# Nanobody design against single-stranded DNA-binding protein from Acidimicrobiaceae

Target sequence: MRSNTTTTMTAAMAASRQSRGESVNQVTLIGRLISSPDLRETPSGKHVTTVRIAVQAGYHSGFFDVVLWGQAAEFATRYLTKGRLVYVAGRLNSRQWHATDASTRRTVEIVANRLQALSRKSAPAAPAA

Starting nanobody (VHH), numbered sequentially along the chain: QVQLQESGGGLVQAGGSLRLSCAASGNTISTWTVGWYRQAPGKEREFVAGIAVNFIAYADSVKGRFTISRDNAKNTVYLQMNSLKPEDTAVYYCAAYKSGSKREYWGQGTQVTVSS

In silico complex, binder last:
């Protein structure tokens, strides 16, 4: 049985088809990695990783799967670990896949085009008094 | 093929600053991932900071003190090190990685010594 990460190339193609005409599909999150990334290679030789990010919203956390391709996947796997606070920008990708029981399942994931580890508590834009 | 040369190391008092340079020759690294690493005597090499086209990361031990940047016109990556501590004493290495390649390119290292 394949998980939600096996056909990211197919999901990217489907998202490209759905972006014809006027659409906006943008996501920006700040949250913490709840797992360290593991690099995978697709059968076509492309690098990919999926990370889950916890995002605080008031009194509860939301959890979001973020897919990284190519250099982004390599960078995240090389340099990011569980617990790191990250800024993520990307788009939503809706994907279908078939479970081993032949049922059709749907997954929504974020495909990141920007990821930045947030390592500073005080931003440099606020000069000391 | 690319050759990397670090420079800018030296002796500095605690609280001081240094800027390290990682200059590349033989190929353009403007779209590559470049990382700074350091190794103190008796310790394992550790990650310091990394930069790619849309990605930057820092080790927790240097956050807020070090800044990585890139000047593509000079084919050079910098590490600005502020508020230096004796614990930052190490040989600093840069490494460059082309996306999709398993090849790693490393510089020879530059010594940074922070005196108390």
């Amino acid at each position: 049985m394949r998980s939600n990460t096996t056909t990211t190339m197919t999901a990217a193609m489907a998202a490209s088809r759905q972006s014809r005409g006027e659409s906006v599909n943008q996501v920006t999150l700040i949250g913490r990695l709840i797992s360290s990334p593991d690099l995978r290679e697709t059968p076509s030789g492309k690098h990919v990783t999926t990370v889950r990010i916890a995002v605080q919203a008031g009194y509860h956390s939301g959890f979001f799967d973020v897919v990284l391709w190519g250099q982004a996947a390599e960078f995240a796997t090389r340099y990011l670990t569980k617990g790191r606070l990250v800024y993520v920008a990307g788009r939503l990708n809706s994907r279908q896949w078939h479970a081993t029981d032949a049922s059709t399942r749907r997954t929504v994931e974020i495909v990141a085009n920007r990821l930045q580890a947030l390592s500073r508590k005080s931003a440099p834009a606020a000069p000391a008094a | 093929q690319v050759q990397l040369q670090e420079s800018g190391g030296g002796l500095v008092q605690a609280g001081g600053s240094l800027r390290l340079s990682c200059a590349a020759s033989g190929n353009t690294i403007s779209t590559w991932t470049v990382g700074w690493y350091r190794q103190a005597p008796g310790k394992e090499r550790e990650f310091v900071a990394g930069i790619a086209v849309n990605f930057i990361a820092y080790a927790d031990s240097v956050k807020g003190r070090f800044t990585i940047s890139r000047d593509n016109a000079k084919n050079t990556v910098y590490l600005q090190m502020n508020s230096l501590k004796p614990e930052d004493t190490a040989v600093y290495y840069c490494a460059a990685y082309k996306s999709g390649s398993k090849r790693e390119y490393w510089g020879q290292g530059t010594q940074v010594t922070v005196s108390s």

Every structure and outcome described here was computed, and none rests on a binding measurement.

## Trial 1: p.Ala57Phe

In the starting design, the first incumbent, CDR2 residue Ala57 rested against target Phe75. With phenylalanine there, predicted affinity fell sharply. The variant could not be placed reliably on the target, perhaps because a site suited to a methyl group had no room for a ring.

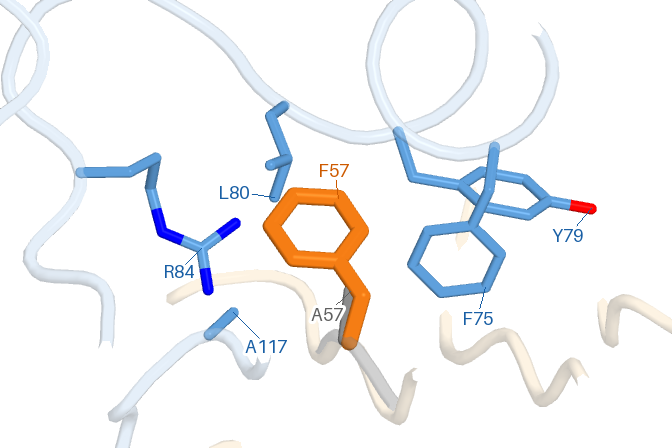
p.Ala57Phe overlaid on the incumbent's pose near target Phe75, Tyr79 and Arg84, with the old side chain gray, the new one orange and target residues blue. Each close-up shows one of several predicted models, with close polar atoms joined by dashes; the discussion ignores those that don't recur across predictions.

## Trial 2: p.Gly50Glu

The binder's Gly50, in CDR2, only grazed target Phe75 and Tyr79. The predicted effect of glutamate was strongly negative. No dependable binding mode emerged, and the likely problem was forcing a side chain into a tight space beside two aromatic rings.

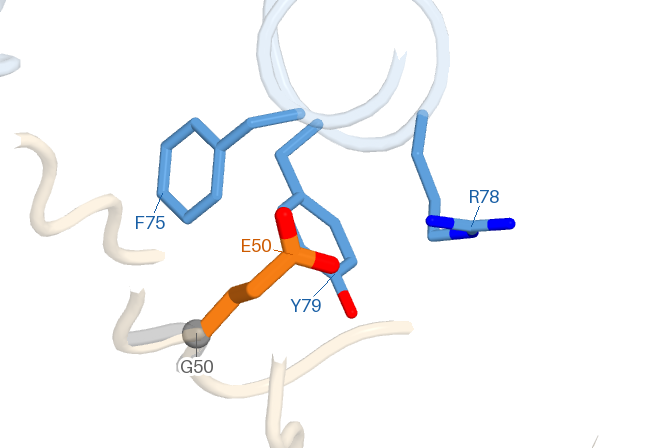
p.Gly50Glu overlaid on the incumbent's pose, with target Phe75, Arg78 and Tyr79.

## Trial 3: p.Lys98Asn

CDR3 residue Lys98 made marginal contact with target Glu74. Asparagine was predicted to be highly deleterious, and the complex became uncertain. So faint a contact does not explain the loss, though charge attraction or loop shape may have mattered.

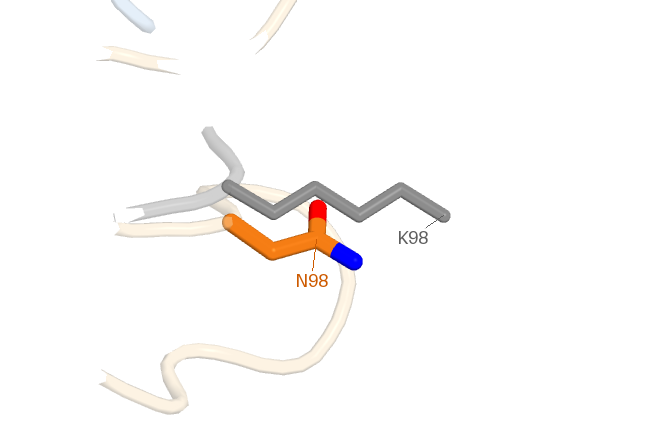
p.Lys98Asn, with no target residue near enough to be drawn.

## Trial 4: p.Tyr97Arg

Tyr97, in the binder's CDR3, lay against target Arg78. The arginine variant underperformed in silico and had no trustworthy pose. Aromatic rings pair well with arginine side chains, and this swap probably gave up that benefit while bringing two positive charges together.

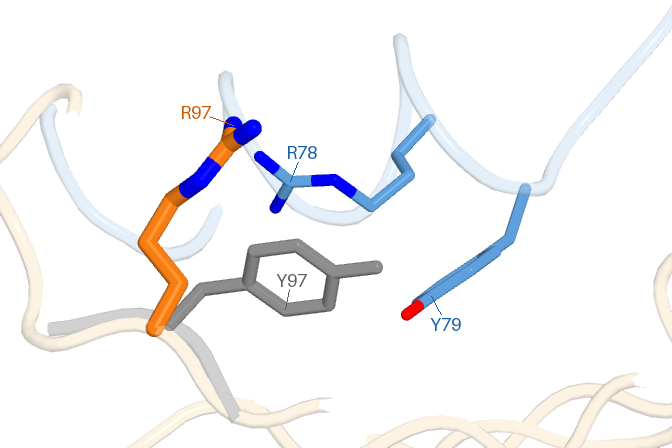
p.Tyr97Arg overlaid on the incumbent's pose, with target Arg78 and Tyr79.

## Trial 5: p.Tyr97Ala

The same binder tyrosine, with its contact to target Arg78, was cut back to alanine. Predicted affinity was lower, and the placement was again uncertain. Since alanine adds no charge, losing the ring appeared to be costly in itself.

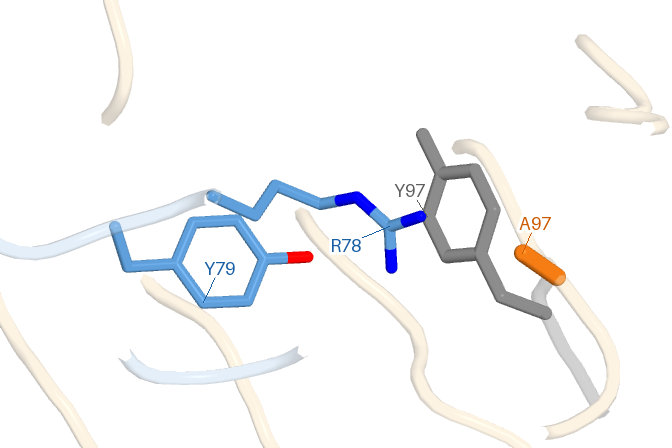
p.Tyr97Ala beside target Arg78 and Tyr79.

## Trial 6: p.Gly50Leu

Leucine replaced the binder's Gly50, at the fringe of target Phe75 and Tyr79. The variant underperformed badly in silico, with no credible docked arrangement. A hydrophobic side chain had now fared as poorly as a charged one, suggesting that space was the constraint.

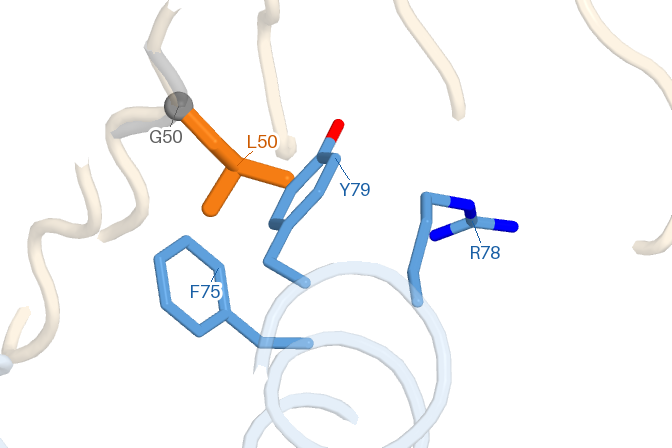
p.Gly50Leu overlaid on the incumbent's pose, with target Phe75, Arg78 and Tyr79.

## Trial 7: p.Ser99Asp

CDR3 residue Ser99 leaned on target Gln71 and hydrogen-bonded to both its backbone and target Glu74. Predicted affinity dropped steeply with aspartate. The pose was unresolved, but aspartate lacks serine's hydroxyl donor and would probably repel Glu74.

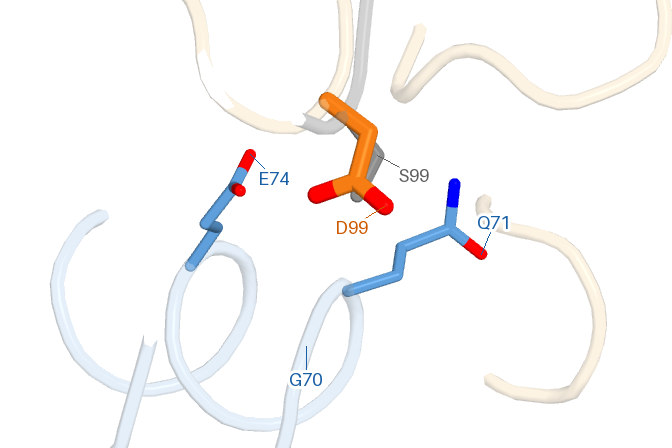
p.Ser99Asp among target Gly70, Gln71 and Glu74.

## Trial 8: p.Phe55Leu

The binder's Phe55, in CDR2, touched target Ala72, Phe75, Asn113, Arg114 and Leu115. The predicted effect of leucine was positive, and this variant became the incumbent.

Leu55 kept the contacts with target Ala72, Phe75 and Leu115, added Gln71, and gave up Asn113 and Arg114. Binder Asn54 also lost its hydrogen bond to the backbone of target Asn113. The smaller hydrophobic side chain may have fitted better between the target's helix and strand, outweighing those losses.

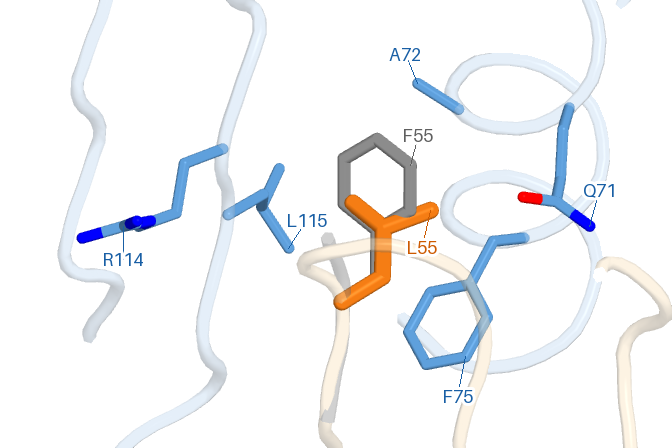
p.Phe55Leu with the earlier binder overlaid on the variant's pose, near target Gln71, Ala72, Phe75, Arg114 and Leu115.

## Trial 9: p.Tyr97Glu

Glutamate took the place of binder Tyr97, the ring lying on target Arg78. Predicted affinity was far below the incumbent's. Although a salt bridge was chemically possible, no reliable complex was obtained, so opposite charge seemed a poor substitute for aromatic packing.

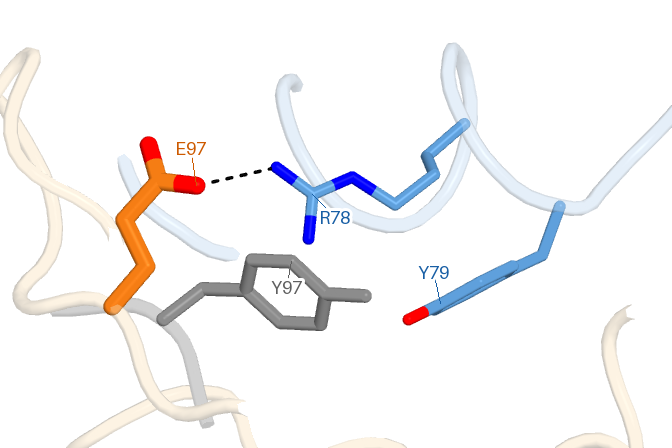
p.Tyr97Glu beside target Arg78 and Tyr79.

## Trial 10: p.Tyr97Gln

This swap set a neutral amide where binder Tyr97 met target Arg78. It was predicted to be deleterious. Gln97 did hydrogen-bond to Arg78, but that apparently could not make up for the ring's broad surface.

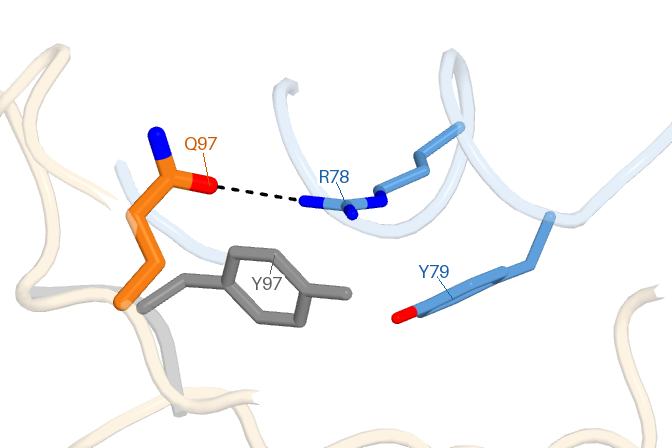
p.Tyr97Gln beside target Arg78 and Tyr79.

## Trial 11: p.Tyr58Ala

CDR2 residue Tyr58 hydrogen-bonded to target Arg84 through its own backbone. With alanine, predicted affinity rose, and the swap joined Leu55 in the incumbent. Ala58 kept the bond, which did not require the ring. The unchanged contact leaves the gain unexplained.

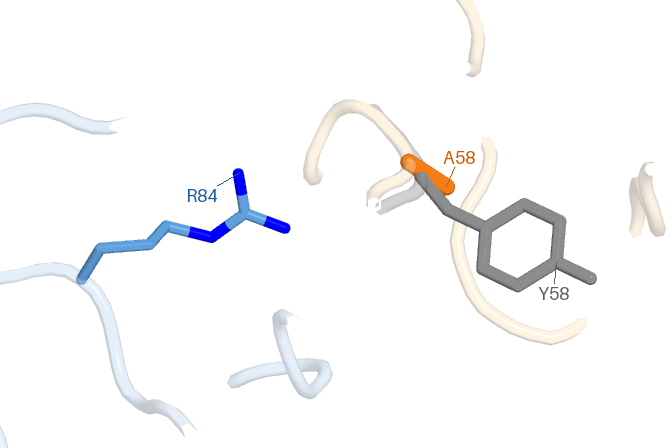
p.Tyr58Ala next to target Arg84.

## Trial 12: p.Leu55Ile

The incumbent's Leu55 nestled against target Gln71, Ala72, Phe75 and Leu115. Its isomer isoleucine had a large negative predicted effect. Ile55 lost the Gln71 contact and retained the others. Branching closer to the backbone probably suited this site poorly, making shape as important as hydrophobicity.

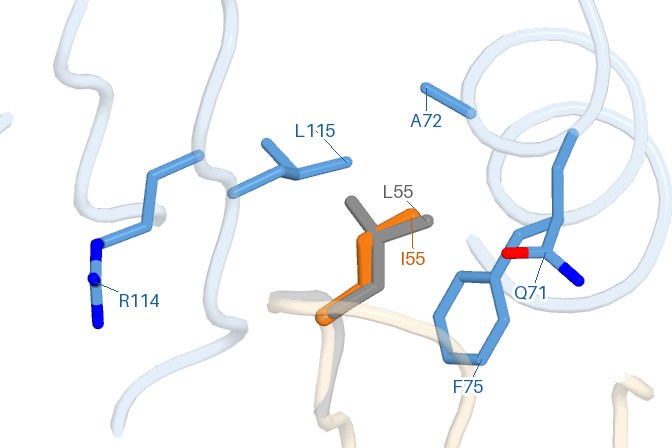
p.Leu55Ile among target Gln71, Ala72, Phe75, Arg114 and Leu115.

## Trial 13: p.Ala52Ser

Ala52, in the binder's CDR2, sat against target Gln71 and Phe75. Predicted affinity was much lower with serine.

Ser52 stayed against target Phe75 and hydrogen-bonded to Gln71, but its neighbours lost their grip. Binder Val53 lost its backbone hydrogen bond to target Gln71, binder Asn54 its backbone pairing with target Leu115, and binder Leu55 its contact with target Gln71. The added hydroxyl may have crowded the loop out of position.

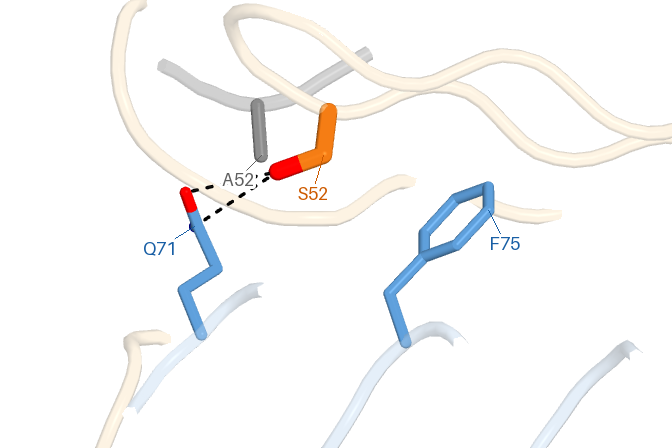
p.Ala52Ser beside target Gln71 and Phe75.

## Trial 14: p.Ile56Tyr

CDR2 residue Ile56 formed backbone-to-backbone hydrogen bonds with Leu115 and Ala117 on a target strand. The tyrosine variant outperformed the incumbent in silico and replaced it. Tyr56 preserved that pairing and also lay against target Gln116, added packing that plausibly accounted for the gain.

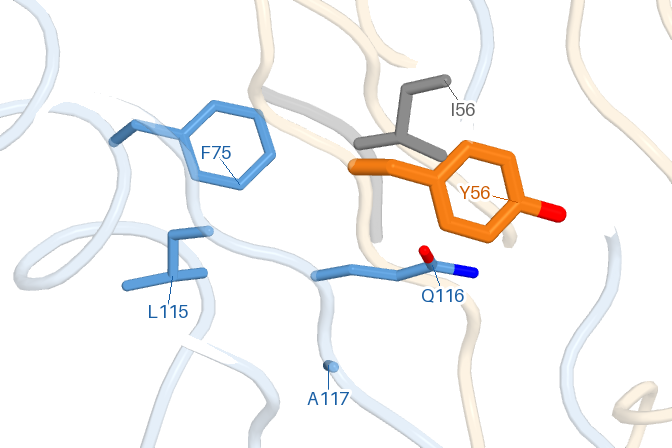
p.Ile56Tyr near target Phe75, Leu115, Gln116 and Ala117.

## Trial 15: p.Ala52Gly

This swap removed the methyl group with which binder Ala52 touched target Gln71 and Phe75. It was predicted to be beneficial and was carried forward. Gly52 only brushed those residues, while Thr33 in the binder's CDR1 regained a hydrogen bond to Gln71 that had been present at the start. Together with the serine result, this suggested that Gln71 needed room to engage the surrounding loops.

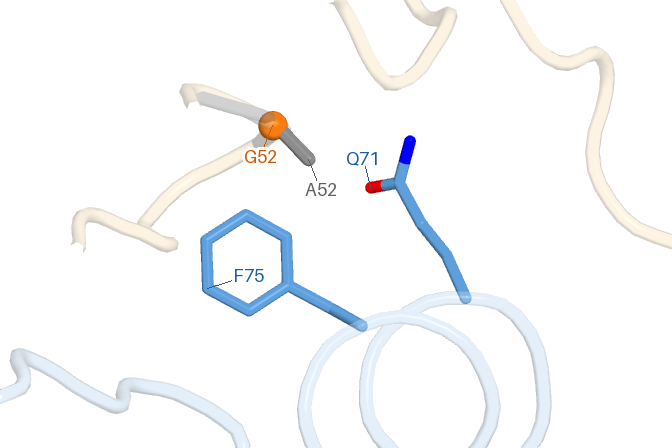
p.Ala52Gly beside target Gln71 and Phe75.

## Trial 16: p.Tyr97Phe

Binder Tyr97, still against target Arg78, was stripped of its hydroxyl. The swap was predicted to be about neutral, and the incumbent stayed. Phe97 made the same contact, implying that the ring was what mattered.

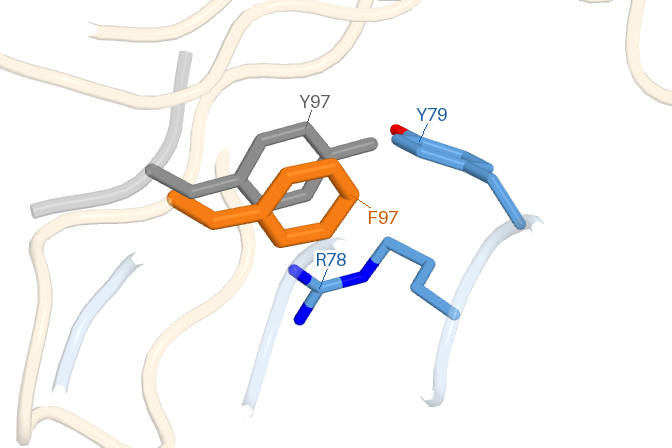
p.Tyr97Phe beside target Arg78 and Tyr79.

## The final design and the target's preferences

The best design carried p.Ala52Gly + p.Phe55Leu + p.Ile56Tyr + p.Tyr58Ala, all in CDR2. Its predicted affinity was far higher than the starting nanobody's, and its interface was modelled with confidence.

Final sequence: QVQLQESGGGLVQAGGSLRLSCAASGNTISTWTVGWYRQAPGKEREFVAGIGVNLYAAADSVKGRFTISRDNAKNTVYLQMNSLKPEDTAVYYCAAYKSGSKREYWGQGTQVTVSS

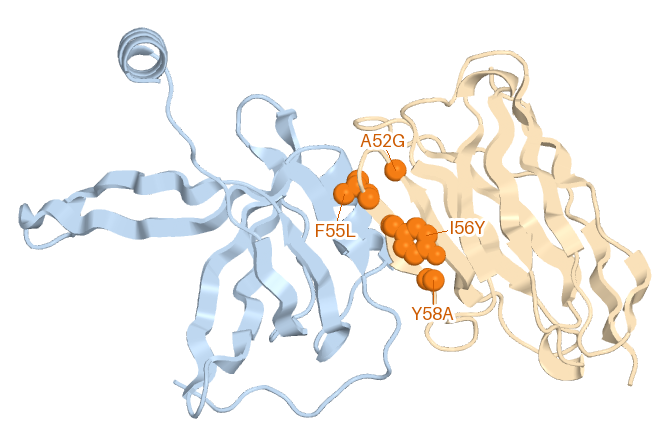
The whole final complex, with the target pale blue, the binder pale orange and the side chains that differ from the start as orange spheres.

The predictions favored a binder that held the target helix carrying Gln71, Glu74, Phe75, Arg78 and Tyr79 while pairing its CDR2 backbone with target Leu115 and Ala117. Binder Thr31, Thr33 and Val53 hydrogen-bonded to target Gln71, and framework Tyr37 and Phe47 covered target Tyr79, though none of these was varied.

Near target Phe75, the preference was for little bulk: glycine at binder positions 50 and 52, and alanine at 57. Elsewhere on the binder, the predictions favored leucine at 55 between helix and strand, tyrosine at 56 against target Gln116, and alanine at 58, where the backbone made the contact. In CDR3 they favored an aromatic ring at 97 for target Arg78, along with keeping Lys98 and Ser99 near target Glu74.

The binder changes to avoid were larger side chains at 50, 52 or 57, isoleucine at 55, non-aromatic residues at 97, asparagine at 98 and an acid at 99. A new hydrogen bond was not enough when it came at the cost of packing or neighbouring bonds.